# Reading a minibinder interface through side-chain swaps

The target is a DUF1844 domain-containing protein from a bacterium of the FCB group, possibly just one domain of it.

Target sequence: MPVDKDLFLQLVIMFQTAAYQQMGKVKNPLTDKMEKDLAQAQFSIDMLGMLEEKTKGNLSEEEKKYLELALYELRMNYLDEVKKEGEGKSTETEKSS

The starting design is an 87-residue minibinder: MLSRKFDEIRRKIHERVPDIDPDLIDEQLDEMKSLFAELLGVDDDDDDDDDDDAERAARFVSKFKPPLVLFVEKFARIRQRRRRRRQ

Predicted complex (target, then binder):
Amino acid sequence: MPVDKDLFLQLVIMFQTAAYQQMGKVKNPLTDKMEKDLAQAQFSIDMLGMLEEKTKGNLSEEEKKYLELALYELRMNYLDEVKKEGEGKSTETEKSS
Amino acid sequence: MLSRKFDEIRRKIHERVPDIDPDLIDEQLDEMKSLFAELLGVDDDDDDDDDDDAERAARFVSKFKPPLVLFVEKFARIRQRRRRRRQ
């Protein structure tokens, strides 16, 4: 099935795209800037986790594998970004003082 | 509320990528609007929108405006390439 006709995969890809953009890995097309909002990225990833749980046993093999891989990669990237912020917190993510 | 937010996104995307058939952009956006409405538990016809749920859905969509633009442009372009192969 072409991906542009699989509405579930489209929904997954939408939140995957949101998470990457919110982690600053893809430009905001409206501002042309890499912008981070890790709280919003976590929300996008959590939505995919909820989708995985709610759809358990009801997905095609392709859909299941895509969602599993997408969540694994997003969670690893998210944890890496949180770790980077904790270790390099002296300049990039603090705006005050 | 929801329809108005998607209309704003639709106009922005038409402006950004005039090389994509605007009907394909509209189709993709309408599908995403219906998916978001179903996901959020609201009616995607929101003309009776004194409803707090509809307002919350609109605020939700507003936070996803940039990735929606990226997504819709990508998939509308895929549909355009597929249409050209059939012709």
């Amino acid at each position: 099935m072409p991906v542009d006709k699989d509405l579930f995969l489209q929904l997954v890809i939408m939140f995957q795209t949101a998470a990457y953009q919110q982690m600053g890995k893809v430009k905001n097309p409206l501002t042309d800037k890499m912008e981070k909002d890790l709280a919003q990225a976590q929300f996008s990833i959590d939505m995919l986790g909820m989708l995985e749980e709610k759809t358990k046993g009801n997905l095609s093999e392709e859909e299941k594998k895509y969602l599993e891989l997408a969540l694994y990669e997003l969670r690893m990237n998210y944890l890496d970004e949180v770790k980077k912020e904790g270790e390099g917190k002296s300049t990039e993510t603090e705006k005050s003082s | 509320m929801l329809s108005r937010k998607f209309d704003e996104i639709r106009r922005k995307i038409h402006e950004r990528v005039p090389d994509i058939d605007p009907d394909l952009i509209d189709e993709q956006l309408d599908e995403m609007k219906s998916l978001f409405a179903e996901l959020l538990g609201v009616d995607d016809d929101d003309d009776d929108d004194d409803d707090d749920d509809a307002e919350r859905a609109a605020r939700f969509v507003s936070k996803f405006k940039p990735p929606l633009v990226l997504f819709v442009e990508k998939f509308a372009r895929i549909r355009q390439r597929r249409r050209r192969r059939r012709q």

The site is mostly helical. It includes the target's nonpolar L7, M14, F15, A18 and F43, with D4 toward one end and a loop carrying P29 and L30 toward the other. All structures and binding effects here are computed estimates, untested by experiment.

Each candidate is made from the working design, the best so far, and compared with it.

## 1. What does P67A do in helix 3?

The binder's P67 rests against target T17 and A18. With alanine, the candidate ranks higher and becomes the working design. A67 keeps those partners, while binder E31 leaves target L7. The contacts don't explain the gain, though alanine may suit the helix better while staying small.

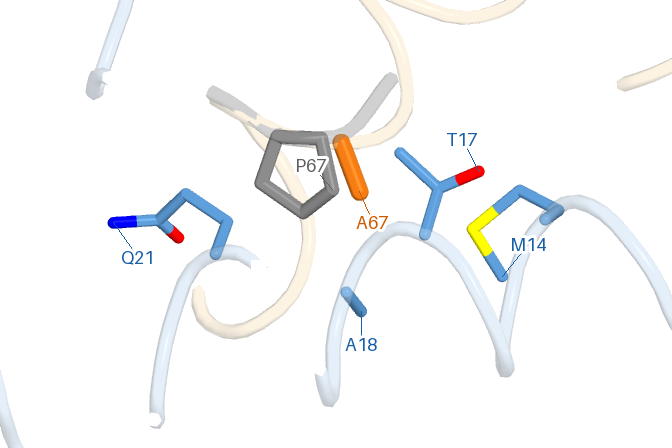
P67A beside target M14, T17, A18 and Q21, with the old side chain gray, the new one orange and the target blue. The close-ups each come from a single predicted structure, whose polar contacts are dashed; the description keeps to bonds found in a majority of the models.

## 2. How does K12W + F60L fare?

Binder K12, in helix 1, touches target L30, and F60, in helix 3, meets target F15 and F43. Predicted binding is weaker. W12 adds target P29, but binder R16 loses its hold there, including a backbone hydrogen bond, and L60 no longer reaches F15. Either loss could be responsible.

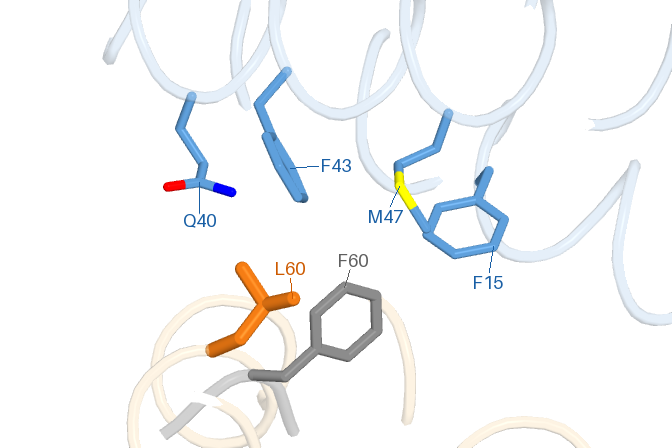
F60L with target F15, Q40, F43 and M47.

## 3. What comes of M32S + L70M?

Binder M32, in helix 2, lies against target M14, while L70, in helix 3, covers target T17 and P29. This candidate ranks lower. M70 extends to target Q21 and V26, but S32 has no steady partner, and binder F64 also leaves M14. Uncovering that nonpolar side chain may outweigh the added reach.

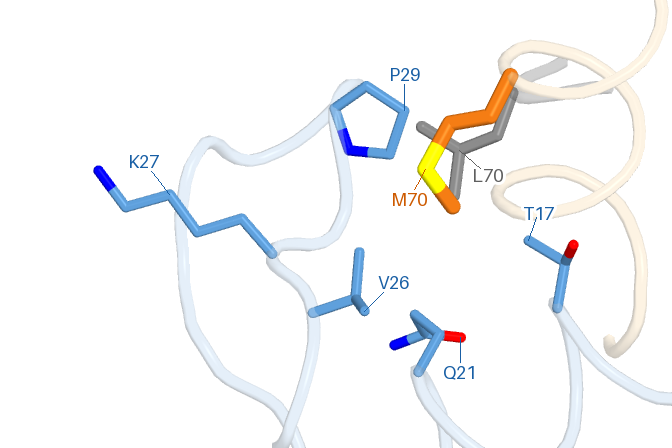
L70M among target T17, Q21, V26, K27 and P29.

## 4. What about L70K + F75P?

Along with binder L70, on target T17 and P29, this changes F75, which meets target V3, D4 and I13. The candidate ranks far lower, with no reliable bound arrangement. Lysine brings charge to a nonpolar contact, and proline removes a ring and may disrupt helix 3, so either could be at fault.

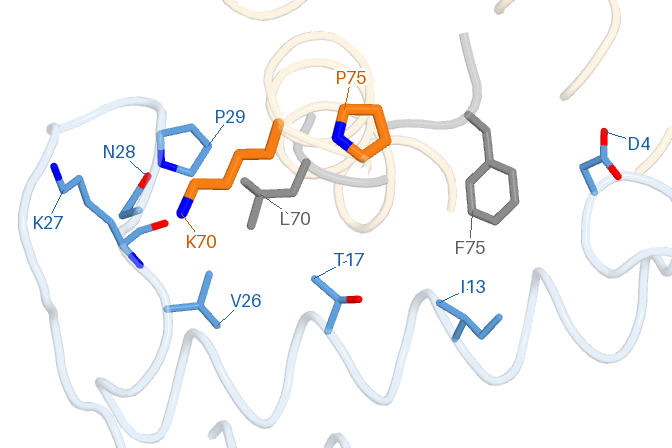
L70K + F75P laid onto the earlier pose, with target D4, I13, T17, P29 and nearby residues.

## 5. Does D49E matter?

D49 sits in a binder loop with no steady target contact. The ranking is about the same, and the working design stands. E49 keeps the charge and also finds no partner. Elsewhere, binder L35 gains target L11 and binder F75 loses target D4.

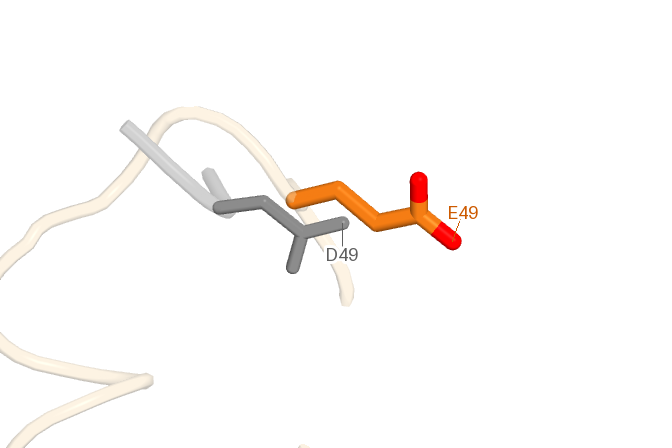
D49E, with no target residue close enough to draw.

## 6. Does E38A matter?

Binder E38, in helix 2, has no lasting partner on the target. Predicted binding is essentially unchanged, so the swap is not kept. A38 makes no steady contact either, suggesting that this charge contributes little.

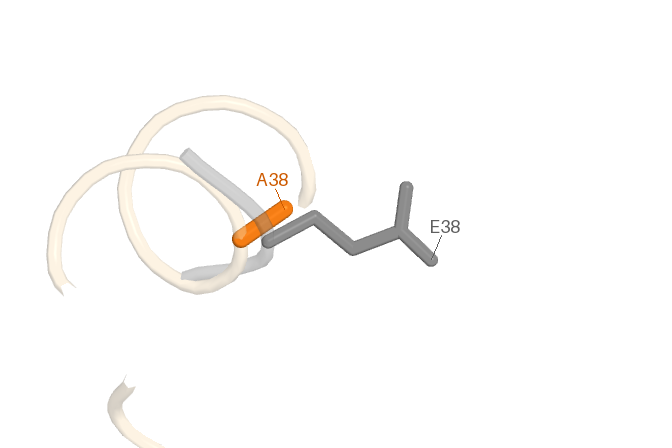
E38A, with no target residue near enough to show.

## 7. Where does F36M + L70R lead?

Binder F36, in helix 2, touches target M14, and L70 lies on target T17 and P29. Predicted binding is much weaker. M36 still meets M14. R70 keeps T17, reaches target V26 and hydrogen-bonds to the backbone of target K27, but gives up P29. A polar bond may be a poor substitute for that nonpolar contact, though F36M could share the blame.

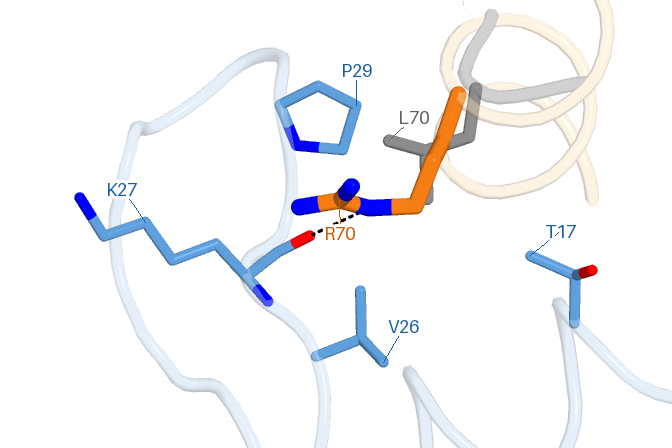
L70R near target T17, V26, K27 and P29.

## 8. What happens with L39F + F64V?

Binder L39, in helix 2, touches target F15, while F64, in helix 3, spans target M14, F15, A18 and F43. The pair ranks lower. F39 adds target M47 and L51, but V64 loses F15 and F43. Added bulk on helix 2 apparently cannot replace a ring among those aromatics, although neither swap is tried alone.

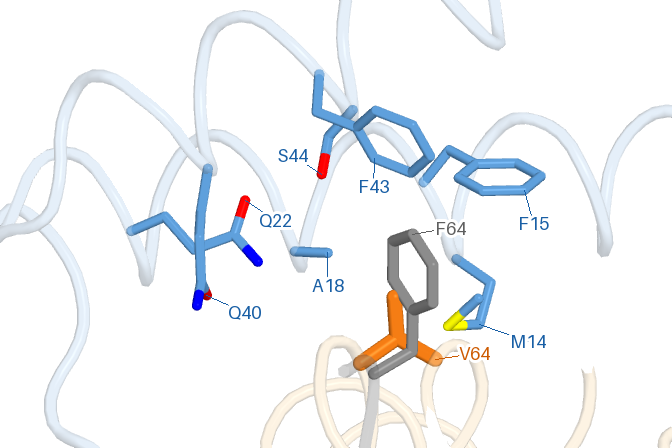
F64V with target M14, F15, A18, F43 and their neighbors.

## 9. How does the site respond to A67F?

Binder A67 sits against target T17 and A18. With phenylalanine, the ranking falls sharply. The ring also touches target M14, Q21 and P29, but the binder shifts: its R16 loses P29 and its M32 loses M14. Since alanine outranks both proline and phenylalanine here, the spot probably has room for only a small side chain.

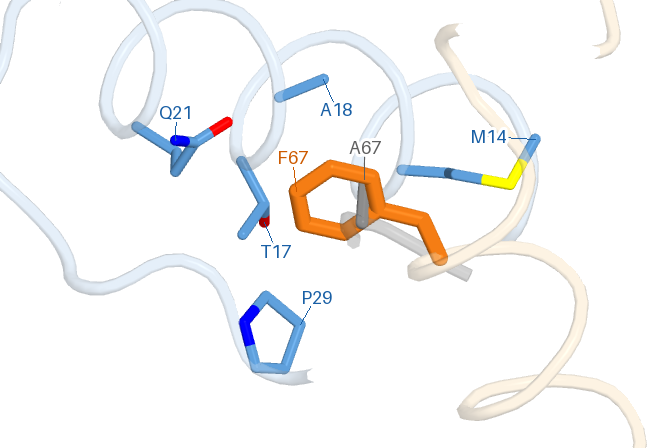
A67F against target M14, T17, A18, Q21 and P29.

## 10. What is the effect of F71T?

Binder F71, in helix 3, contacts target Q10, I13 and M14. Predicted binding is stronger, and F71T joins P67A in the working design. T71 keeps only M14, but binder A67 now reaches M14 too, F75 gains target Q10, and E31 regains target L7. Removing the ring may let its neighbors settle closer.

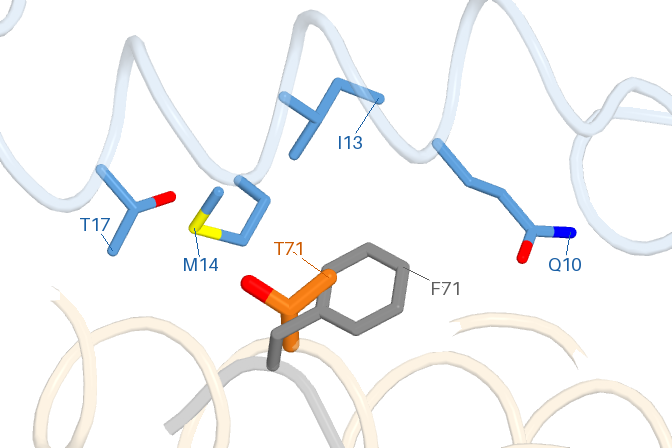
F71T beside target Q10, I13, M14 and T17.

## 11. What does F36L change?

Binder F36 now lies against target L11 and M14. The candidate ranks about level and is set aside. L36 only grazes those residues, and binder R16 loses its hydrogen bond to target P29. The ring at 36 appears dispensable, at least when leucine replaces it.

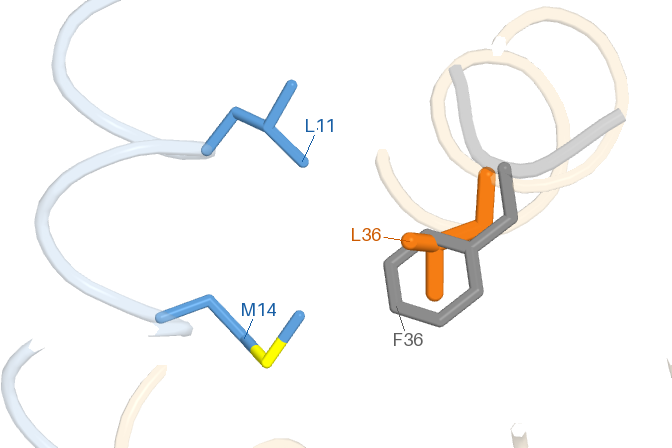
F36L with target L11 and M14.

## 12. How does F64D + V69P turn out?

Binder F64 covers target M14, F15, A18, F43 and S44, and V69, also in helix 3, touches target P29. The candidate ranks far lower, and its placement is uncertain. Burying aspartate in a nonpolar patch is likely costly, and proline could distort the helix.

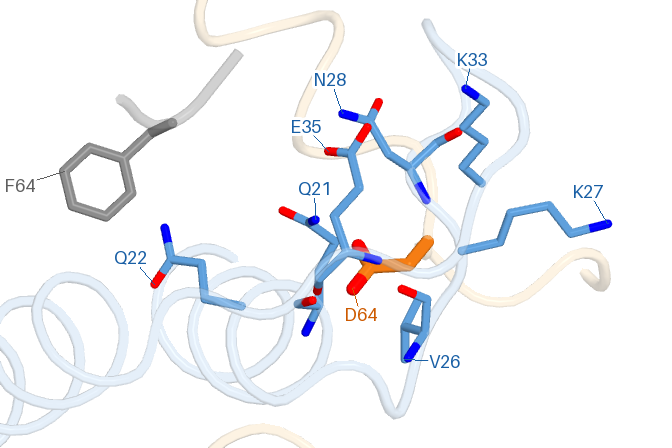
F64D laid onto the earlier pose, with target Q21, Q22, V26, K27, N28, K33 and E35.

## 13. What follows from R16F + V69S?

Both binder positions meet target P29: R16, from helix 1, hydrogen-bonds to its backbone, and V69 leans on it. Predicted binding is much weaker, with no dependable pose. Phenylalanine cannot supply that bond and serine offers little nonpolar surface, so together they may release the target's loop.

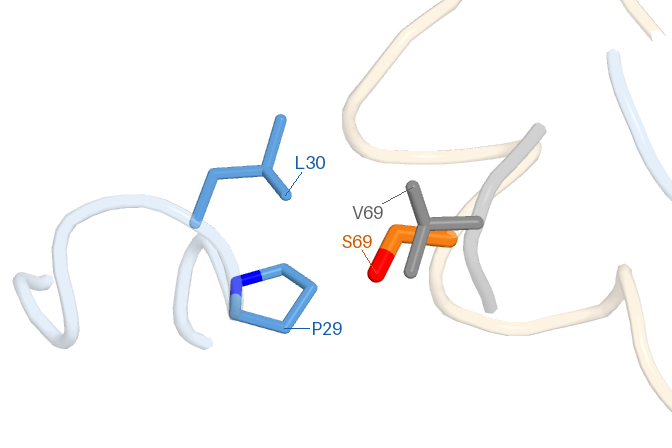
V69S next to target P29 and L30.

## 14. What does K63S + F64W bring?

In helix 3, binder K63 touches target Q40 and hydrogen-bonds through the backbone to target Q22, while F64 fills the patch around target F15 and F43. The result ranks far lower. S63 keeps the bond but loses Q40. W64 adds target M47 and a hydrogen bond to target S44. These contacts don't readily explain so large a drop, though tryptophan may crowd the patch.

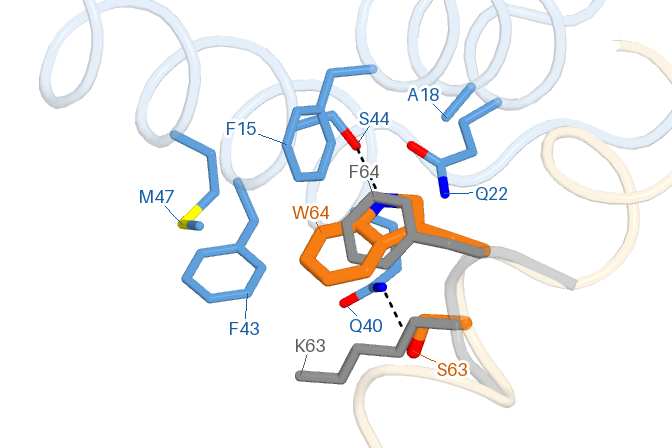
K63S + F64W with target F15, A18, Q22, Q40, F43, S44 and M47.

## 15. Where does E31I + K65L land?

Binder E31, in helix 2, touches target L7, and K65, in helix 3, touches target L30. This candidate ranks higher, and both swaps enter the working design. I31 only brushes target L7 and Q10, and L65 skims L30. Binder V69 gains L30, while A67 loses target M14 and R79 loses its hydrogen bond to target D4. Removing charges beside leucines may help, but the contacts offer little explanation and neither swap can be credited alone.

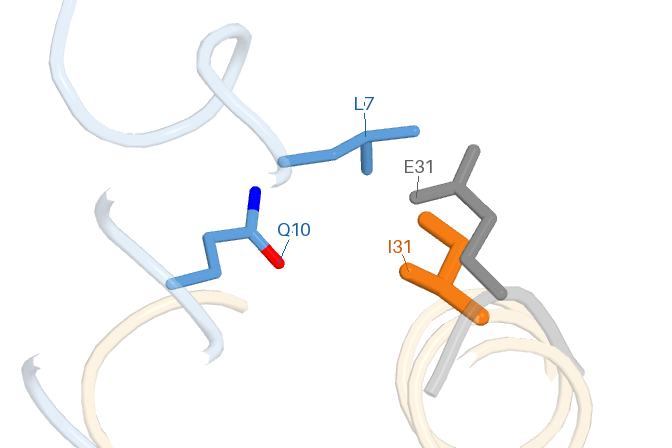
E31I near target L7 and Q10.

## 16. Does D49E matter in this setting?

Binder D49 still has no steady target contact in its loop. Again the ranking holds about even, and the working design stands. E49 finds no partner, consistent with a position outside the interface.

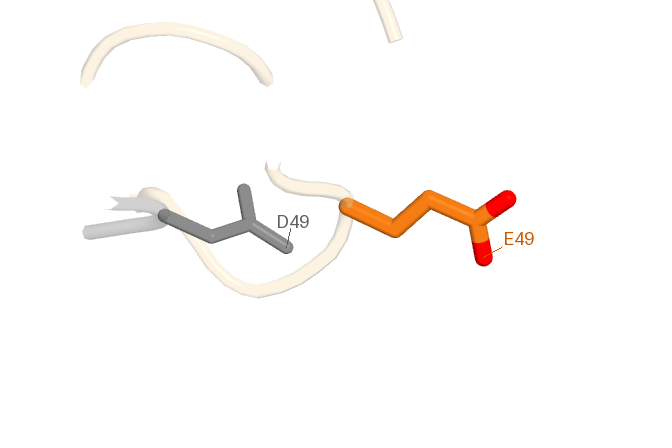
D49E with the old binder laid onto the new pose and no target residue close enough to draw.

## The resulting design and what the target asks for

The best design is candidate 15, carrying E31I + K65L + P67A + F71T. It ranks far above the start, and its interface is predicted with confidence.

Final sequence: MLSRKFDEIRRKIHERVPDIDPDLIDEQLDIMKSLFAELLGVDDDDDDDDDDDAERAARFVSKFLPALVLTVEKFARIRQRRRRRRQ

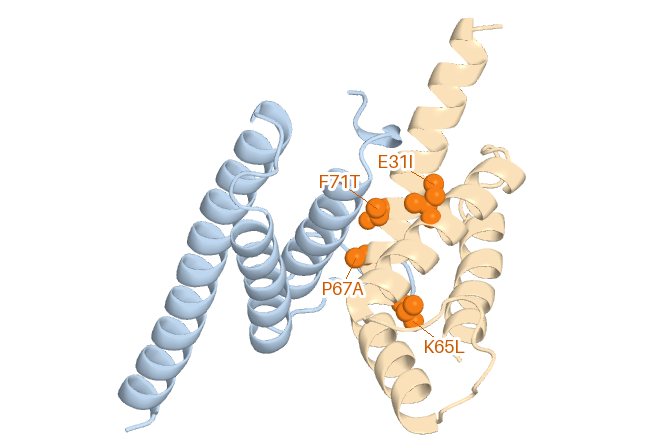
The final complex, with the target pale blue, the binder pale orange and side chains that differ from the start as orange spheres.

The predictions favor a nonpolar core over target M14, F15 and F43, supplied by binder M32, L39, F60 and F64, with phenylalanine or leucine at 36. Beside it, they favor small side chains: alanine at 67 against target T17 and A18, and threonine at 71 against M14. These two choices have direct support from single swaps.

At the target's P29 and L30 loop, the favored design keeps binder R16 and the nonpolar V69 and L70. At the other end, binder F75 covers target V3 and I13, Q28 hydrogen-bonds to target Q10, and R82 forms a salt bridge with target D4. Nonpolar residues at binder positions 31 and 65 are favored as a pair.

The clearest thing to avoid is bulk at binder position 67. Paired swaps also caution against replacing F64, putting a positive charge at 70, or placing proline at 69 or 75. Throughout, the predictions reward side chains that fit together, and extra contacts alone are a poor guide.